Student: Which surface of the target, the Clp protease adapter ClpS from Gammaproteobacteria, does this nanobody cover?
Target sequence: MSDRKPSQDSDADLVVESARPKTKRPPQFKVVMHNDDYTPMEFVVEVLQGVFGMPRDKAVQVMLTVHTRGKAVAGTYTAQIAETKTAMANDHARAHQHPLLCTMEQA
Starting nanobody: QVQLQESGGGSVQAGGSLRLSCVASGSSSPMNLMDWYRQAPGKQRELVAGIDSDGDTDYGDFVKGRFTISRDNAKNTVYLQMDSLKPEDTAVYYCAAVDLPSPDDYSRYWGHGTQVTVSS

Predicted starting complex, target first:
């Protein structure tokens, strides 16, 4: 999380509002899904729909991208959401004994 | 049967540009995915750029904004505009396409490749 401004107990109140530092936007992270030779294609589609909220048509396109290009971005989120989505996808795969792997990287 | 034909390869000086084309024949509908891969001698084939039927694109990390993929669905053709070429871009460039009438019934096609040679 980027710093916004100094804490509420700073002397910021003595500074005119026009001197307020620029607001930083939070960094964005890509959740990247990786190909493997064992995870069924329909399971991948189900994860893309259920964890990443894709309509089925798009989930199929992204699954094909993973299968043929080796990886695909499943979504872009703030760090906390990306971490949660990554964990949800990986945990669901392991619960069904599939090696499907998602990772996250800064966008 | 779907067949892919690449064109536009050749030799160019470093800093130059080339535009590759790949026509998919034998299908009345657009391919679901159309991609460019490259392979230099002694190296593994790597994705250069890809584009899906919705127009969403992906690029290999080494591209760094130098190449642009586009497609013309009416002509069933994908293009790769290659600018600011470097000697490291020397490779055979392959077109690939995926046709997906249903999730369990897809076909993948490869072109024969076109040589790109970039001289320093």
């Amino acid at each position: 999380m980027s710093d916004r401004k100094p804490s509420q107990d700073s002397d910021a109140d003595l500074v005119v509002e026009s001197a307020r530092p620029k607001t930083k936007r939070p960094p964005q992270f890509k959740v990247v899904m990786h190909n493997d030779d064992y995870t069924p294609m329909e399971f991948v589609v189900e994860v893309l729909q259920g964890v990443f909220g894709m309509p089925r048509d798009k989930a199929v396109q992204v699954m094909l991208t993973v299968h043929t290009r080796g990886k695909a971005v499943a979504g872009t989120y703030t760090a906390q959401i990306a971490e949660t989505k990554t964990a949800m996808a990986n945990d669901h795969a392991r619960a069904h004994q599939h090696p499907l792997l998602c990772t996250m990287e800064q966008a | 049967q779907v067949q892919l034909q690449e064109s536009g390869g050749g030799s160019v000086q470093a800093g130059g540009s080339l535009r590759l084309s790949c026509v998919a024949s034998g299908s009345s509908s657009p391919m679901n995915l159309m991609d460019w891969y490259r392979q230099a001698p002694g190296k593994q084939r790597e994705l250069v750029a890809g584009i899906d039927s919705d127009g969403d694109t992906d690029y290999g990390d080494f591209v760094k904004g130098r190449f642009t993929i586009s497609r013309d669905n009416a002509k069933n053709t994908v293009y790769l505009q290659m600018d600011s070429l470097k000697p490291e871009d020397t490779a055979v460039y392959y077109c690939a396409a995926v046709d997906l009438p249903s999730p369990d019934d897809y076909s993948r096609y490869w072109g024969h490749g076109t040589q790109v040679t970039v001289s320093s």

Tutor: A largely helical patch. Target V60, L64 and T68 meet the binder's CDR1 and CDR3 side chains, while target M41 and H67 meet binder Y106. Target K58 forms salt bridges with binder D52 and D56, and target R69 with binder D35. Numbering is sequential along each chain, not an antibody scheme. Every structure and change in binding here is a computational prediction, not an observation.

Student: What does D52F do in the binder's CDR2?

Tutor: This variant is expected to be a much stronger binder, and it becomes the current lead. D52 paired with target K58, whereas F52 packs against target Q61 and L64, so covering that surface seems worth more than the salt bridge. Binder D58 also gains a salt bridge to target R69, binder D56 replaces S53 in hydrogen bonding to target Q61, and binder L33 shifts from target L64 to T68.

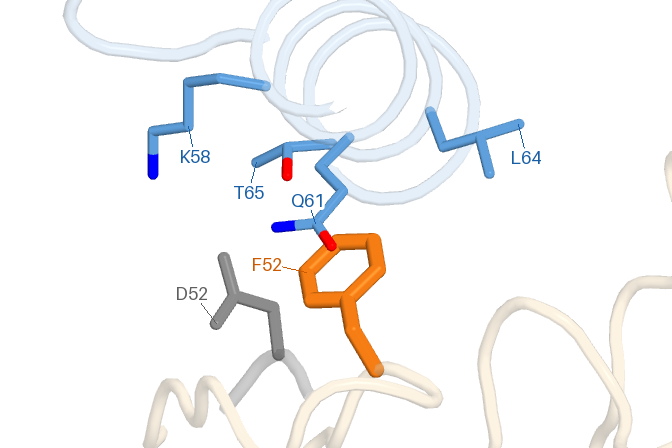
D52F beside target K58, Q61, L64 and T65, with the old side chain gray, the new one orange and target residues blue. Dashes in these pictures mark polar contacts in a single prediction; some don't hold up in repeat predictions, and the text doesn't count them.

Student: And D58V, also in CDR2?

Tutor: It is expected to be a weaker binder than the current lead. The aspartate's salt bridge with target R69 gives way to a grazing contact, and valine offers no charge in return. Binder L33 also loses target T68, and binder D56 its hydrogen bond to target Q61.

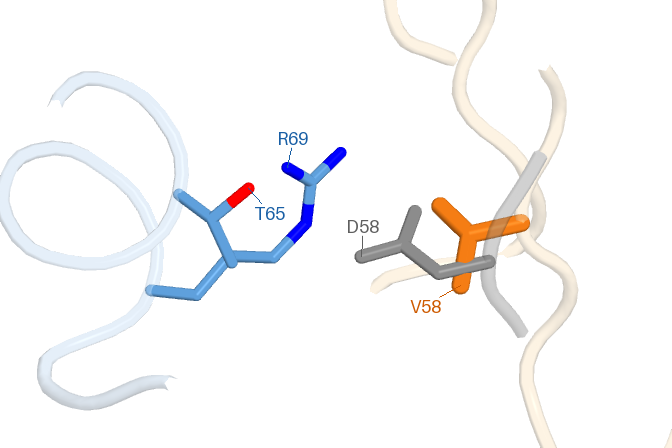
D58V with target T65 and R69.

Student: How about D58N+Y106F?

Tutor: The pair is expected to make a weaker binder. N58 hydrogen bonds to target R69 in place of the salt bridge. F106 in CDR3 keeps the tyrosine's packing on target M41, L64 and H67 and adds T68, while the same L33 and D56 contacts disappear. The missing charge may matter, but the substitutions cannot be judged separately.

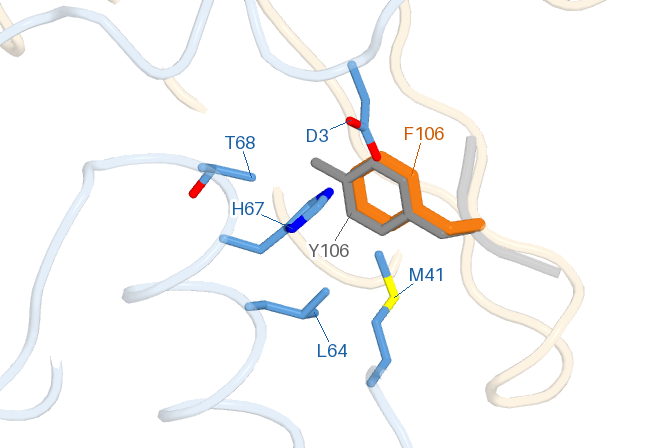
Y106F with target D3, M41, L64, H67 and T68, the old binder laid onto the new pose.

Student: What happens with N32F in CDR1?

Tutor: A much weaker binder is expected. N32 only brushes target L64, while F32 packs against target V60, Q61 and L64, and binder L33 loses target T68. The added contacts do not explain the drop, though the bulky ring may disturb how the loop sits.

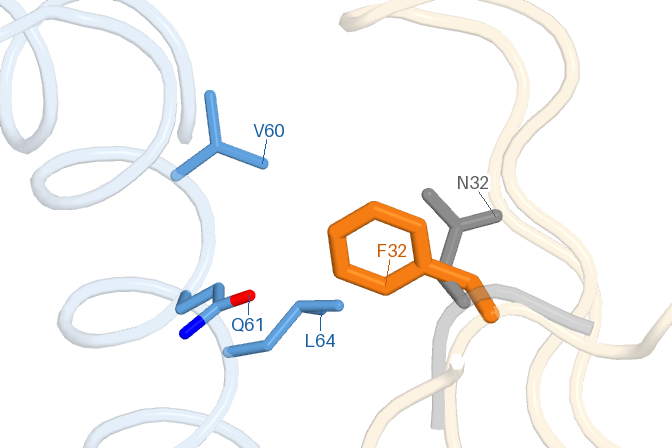
N32F with target V60, Q61 and L64.

Student: What about R108V in CDR3?

Tutor: This one is expected to be a much weaker binder. The long arginine lies against target T68, which the short valine hardly reaches. Binder V98 picks up T68, but binder L33 loses it, and binder D56 loses its hydrogen bond to target Q61.

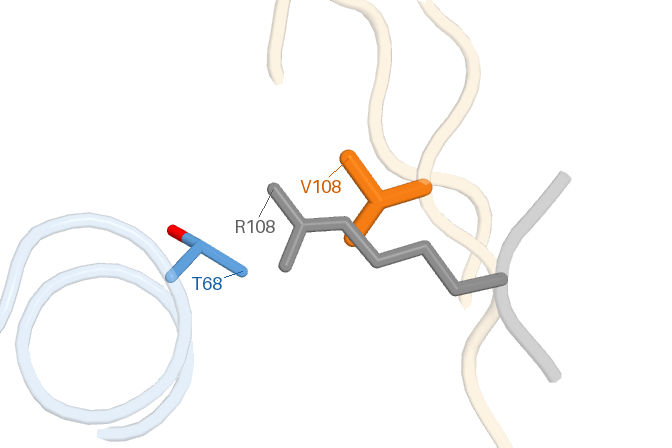
R108V with target T68.

Student: How does G50D in CDR2 fare?

Tutor: It is expected to be a much weaker binder. G50 sits at the edge of contact with target R69, so an acid might seem a natural partner, yet the variant has no reliable predicted pose. There may be too little room for the side chain, but no contacts are available to confirm that.

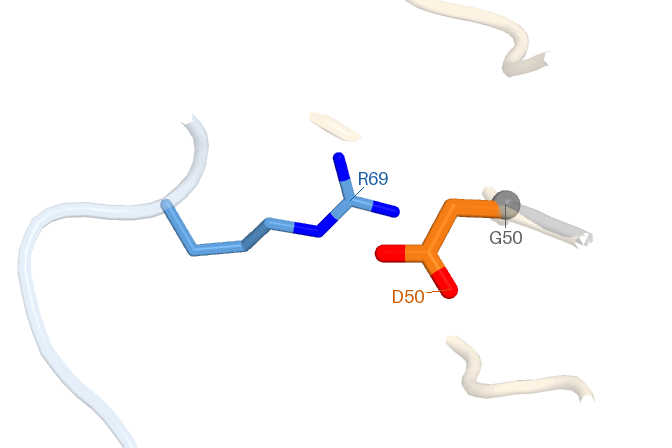
G50D with target R69, the variant laid onto the earlier design's pose.

Student: And R108F?

Tutor: The expectation is a much weaker binder. Arginine's packing against target T68 is lost, and the phenylalanine makes no consistent contact with the target. A rigid ring probably cannot follow the path of the flexible chain.

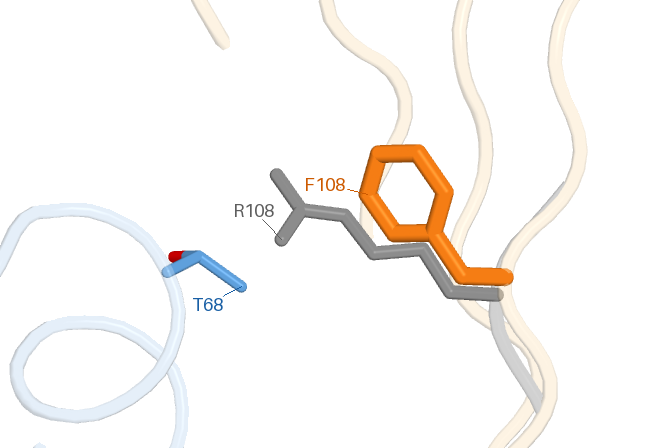
R108F with target T68.

Student: What does F52L do?

Tutor: The variant is expected to be a much weaker binder. L52 packs against target K58 and Q61, giving up the ring's contact with L64. Binder N32 and L33 move onto that leucine, and L33 trades target T68 for Q61. The binder's D56 hydrogen bond and D58 salt bridge both go. Hydrophobicity alone seems insufficient here.

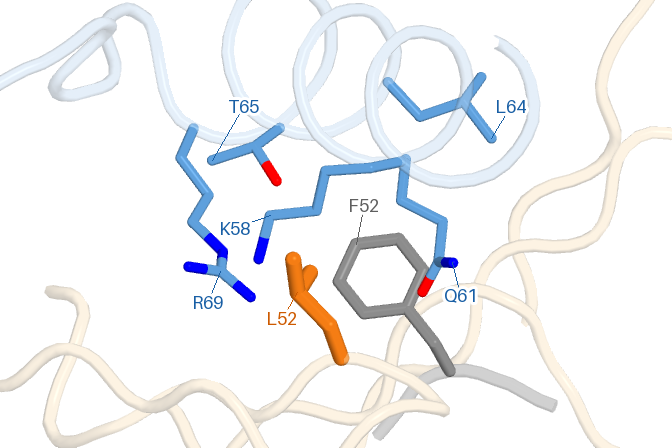
F52L with target K58, Q61, L64, T65 and R69.

Student: How about Y106V?

Tutor: A much weaker binder is expected here. Valine keeps target M41 and H67 but misses L64, and so do binder F52 and V98. Binder V98 and R108 gain contacts with target T68 as L33 loses it. The tyrosine ring may help seat the binder around target L64.

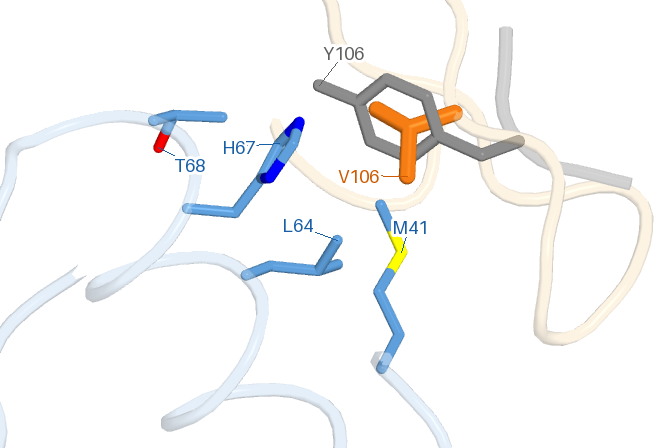
Y106V with target M41, L64, H67 and T68.

Student: What comes of L33I in CDR1?

Tutor: It is expected to be a much weaker binder. L33 packs against target T68 and R69, but with isoleucine the binder cannot be placed with confidence. Branching next to the backbone may fit poorly, although that is only a guess.

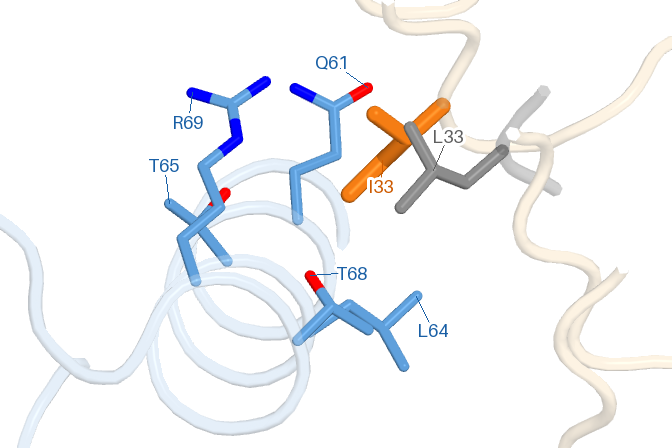
L33I with target Q61, L64, T65, T68 and R69.

Student: And R108H?

Tutor: This variant is expected to be a weaker binder. Histidine only skims target T68, where arginine packs against it. It is polar too, but probably lacks the reach.

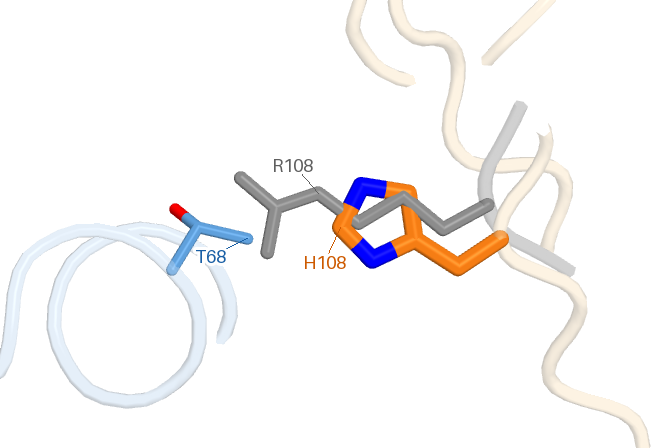
R108H with target T68.

Student: What about F52Y?

Tutor: The expected result is a much weaker binder. F52 rests on target Q61 and L64, and adding a hydroxyl leaves no trustworthy pose. Perhaps the ring's tip has no room or hydrogen bonding partner for that group.

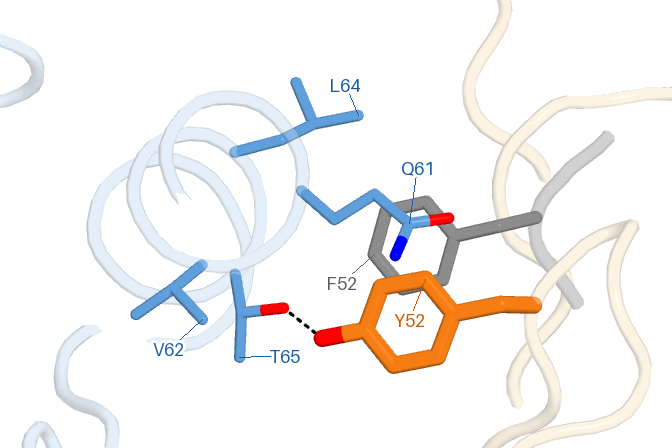
F52Y with target Q61, V62, L64 and T65.

Student: How does R108Y fare?

Tutor: It is expected to be a much weaker binder. Like phenylalanine, tyrosine gives up the packing against target T68 and finds no stable contact elsewhere, which suggests that a large ring is the wrong shape here.

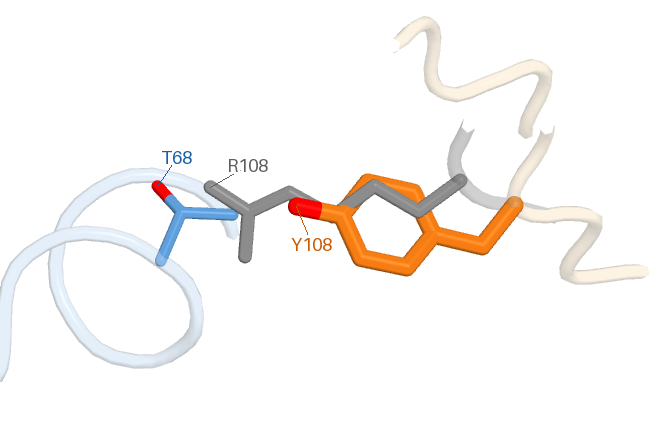
R108Y with target T68.

Student: What happens with N32I?

Tutor: It is expected to be a stronger binder and becomes the current lead, with D52F retained. Isoleucine turns the asparagine's glancing contact with target L64 into real packing, plausibly by supplying a nonpolar surface without phenylalanine's bulk. The gain comes even though binder L33 loses target T68 and binder R108 now lies near the like charge of target R69.

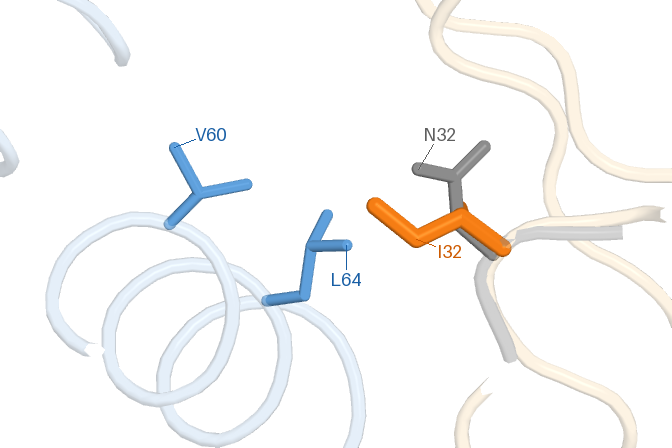
N32I with target V60 and L64.

Student: And F52D+D54S, both in CDR2?

Tutor: Together they are expected to give a much weaker binder. D52 regains its salt bridge with target K58 and touches Q61, but leaves L64. S54, like the aspartate before it, only grazes the target. Binder S53 gains hydrogen bonding to target Q61, binder L33 replaces V98 on target L64, and the binder's D58 salt bridge breaks. Losing the ring is a likely cause, though this pair does not isolate it.

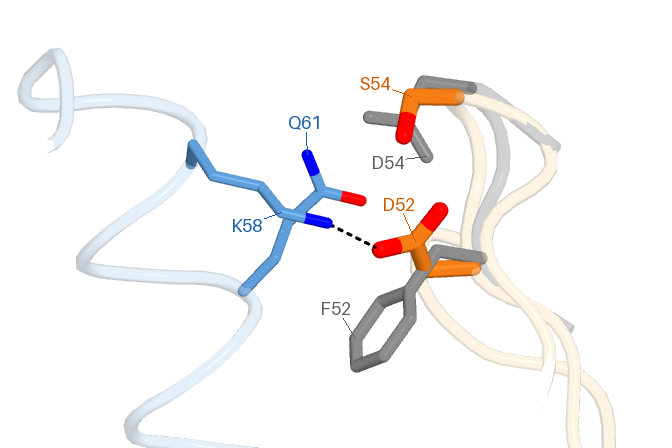
F52D+D54S with target K58 and Q61, the old binder laid onto the new pose.

Student: What does R108Q do?

Tutor: A weaker binder is expected. Glutamine removes the positive charge near target R69, but it scarcely meets target T68, and binder V98 loses target L64. Arginine's packing appears to outweigh any repulsion.

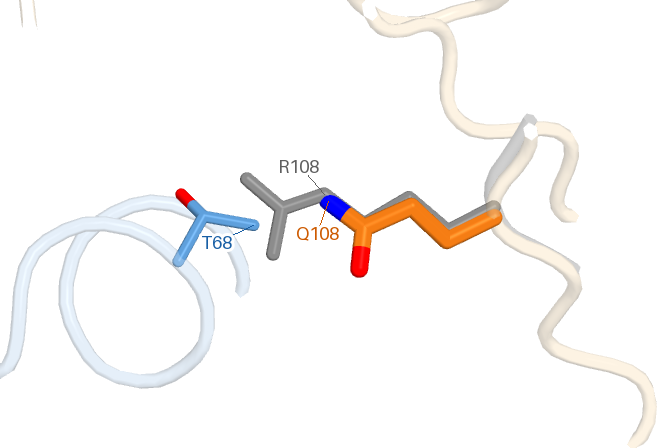
R108Q with target T68.

Student: How about D54S+P103T?

Tutor: This variant is expected to be a stronger binder, and both substitutions join the current lead. S54 hydrogen bonds to target Q61, which D54 only brushed. In CDR3, P103 had a marginal contact with target R56, whereas T103 packs against target M41 and E42 and hydrogen bonds to E42. Small hydroxyl side chains seem to suit these polar partners, but neither substitution can take the credit alone.

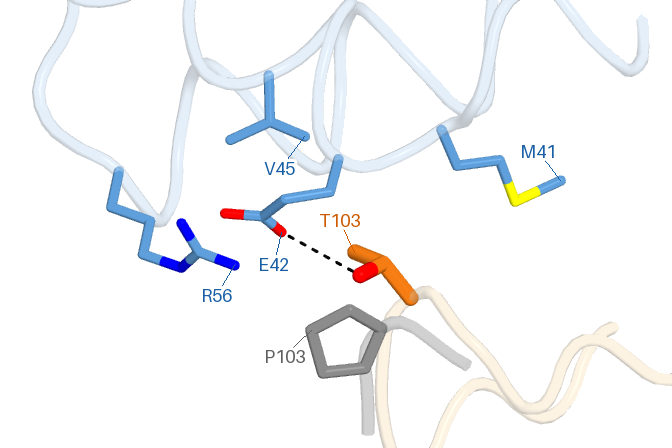
P103T with target M41, E42, V45 and R56.

Student: And F52E?

Tutor: It is expected to be a much weaker binder. The ring that covers target Q61 and L64 is gone, and no dependable pose emerges. A charged side chain presumably suits that surface poorly.

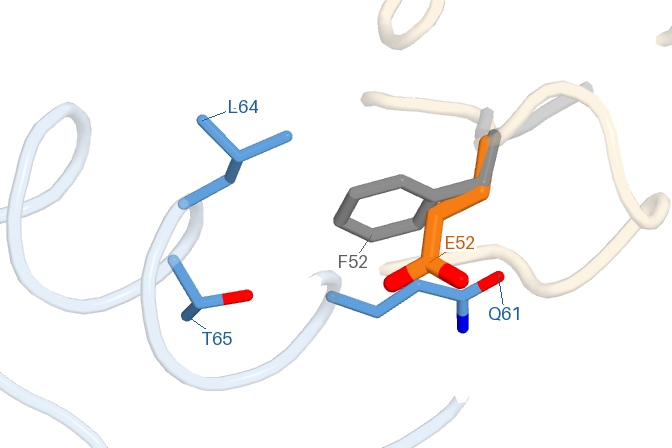
F52E with target Q61, L64 and T65, the variant laid onto the earlier design's pose.

Student: Which design comes out best overall?

Tutor: The one carrying N32I+D52F+D54S+P103T. It is expected to be a much stronger binder than the starting nanobody, and its interface is predicted with confidence.
Final sequence: QVQLQESGGGSVQAGGSLRLSCVASGSSSPMILMDWYRQAPGKQRELVAGIFSSGDTDYGDFVKGRFTISRDNAKNTVYLQMDSLKPEDTAVYYCAAVDLPSTDDYSRYWGHGTQVTVSS

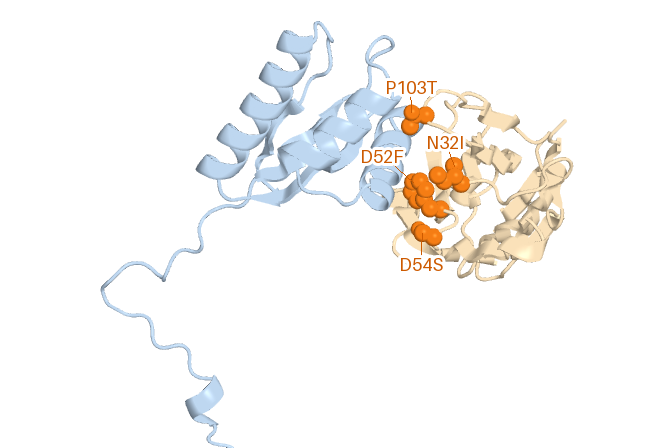
The whole final complex, with the target pale blue, the binder pale orange and side chains that differ from the start as orange spheres.

Student: So what does this target want from a binder?

Tutor: The predictions favor nonpolar packing around target L64, supplied by binder I32, F52, L100 and Y106. Phenylalanine is the preferred side chain at binder position 52, a medium aliphatic one suits 32, and an aromatic ring at 106 also spans target M41 and H67.

Around that center, they favor polar partners: binder D35 and D58 for target R69, binder S54 and D56 for target Q61, and binder T103 for target E42, with S54 and T103 supported only as a pair. Target T68 is best met by the long, flexible binder R108.

In the binder, the predictions argue against replacing F52, even with leucine or tyrosine, and against phenylalanine at 32, isoleucine at 33, aspartate at 50, losing the charge at 58, valine at 106, or rings and shorter side chains at 108.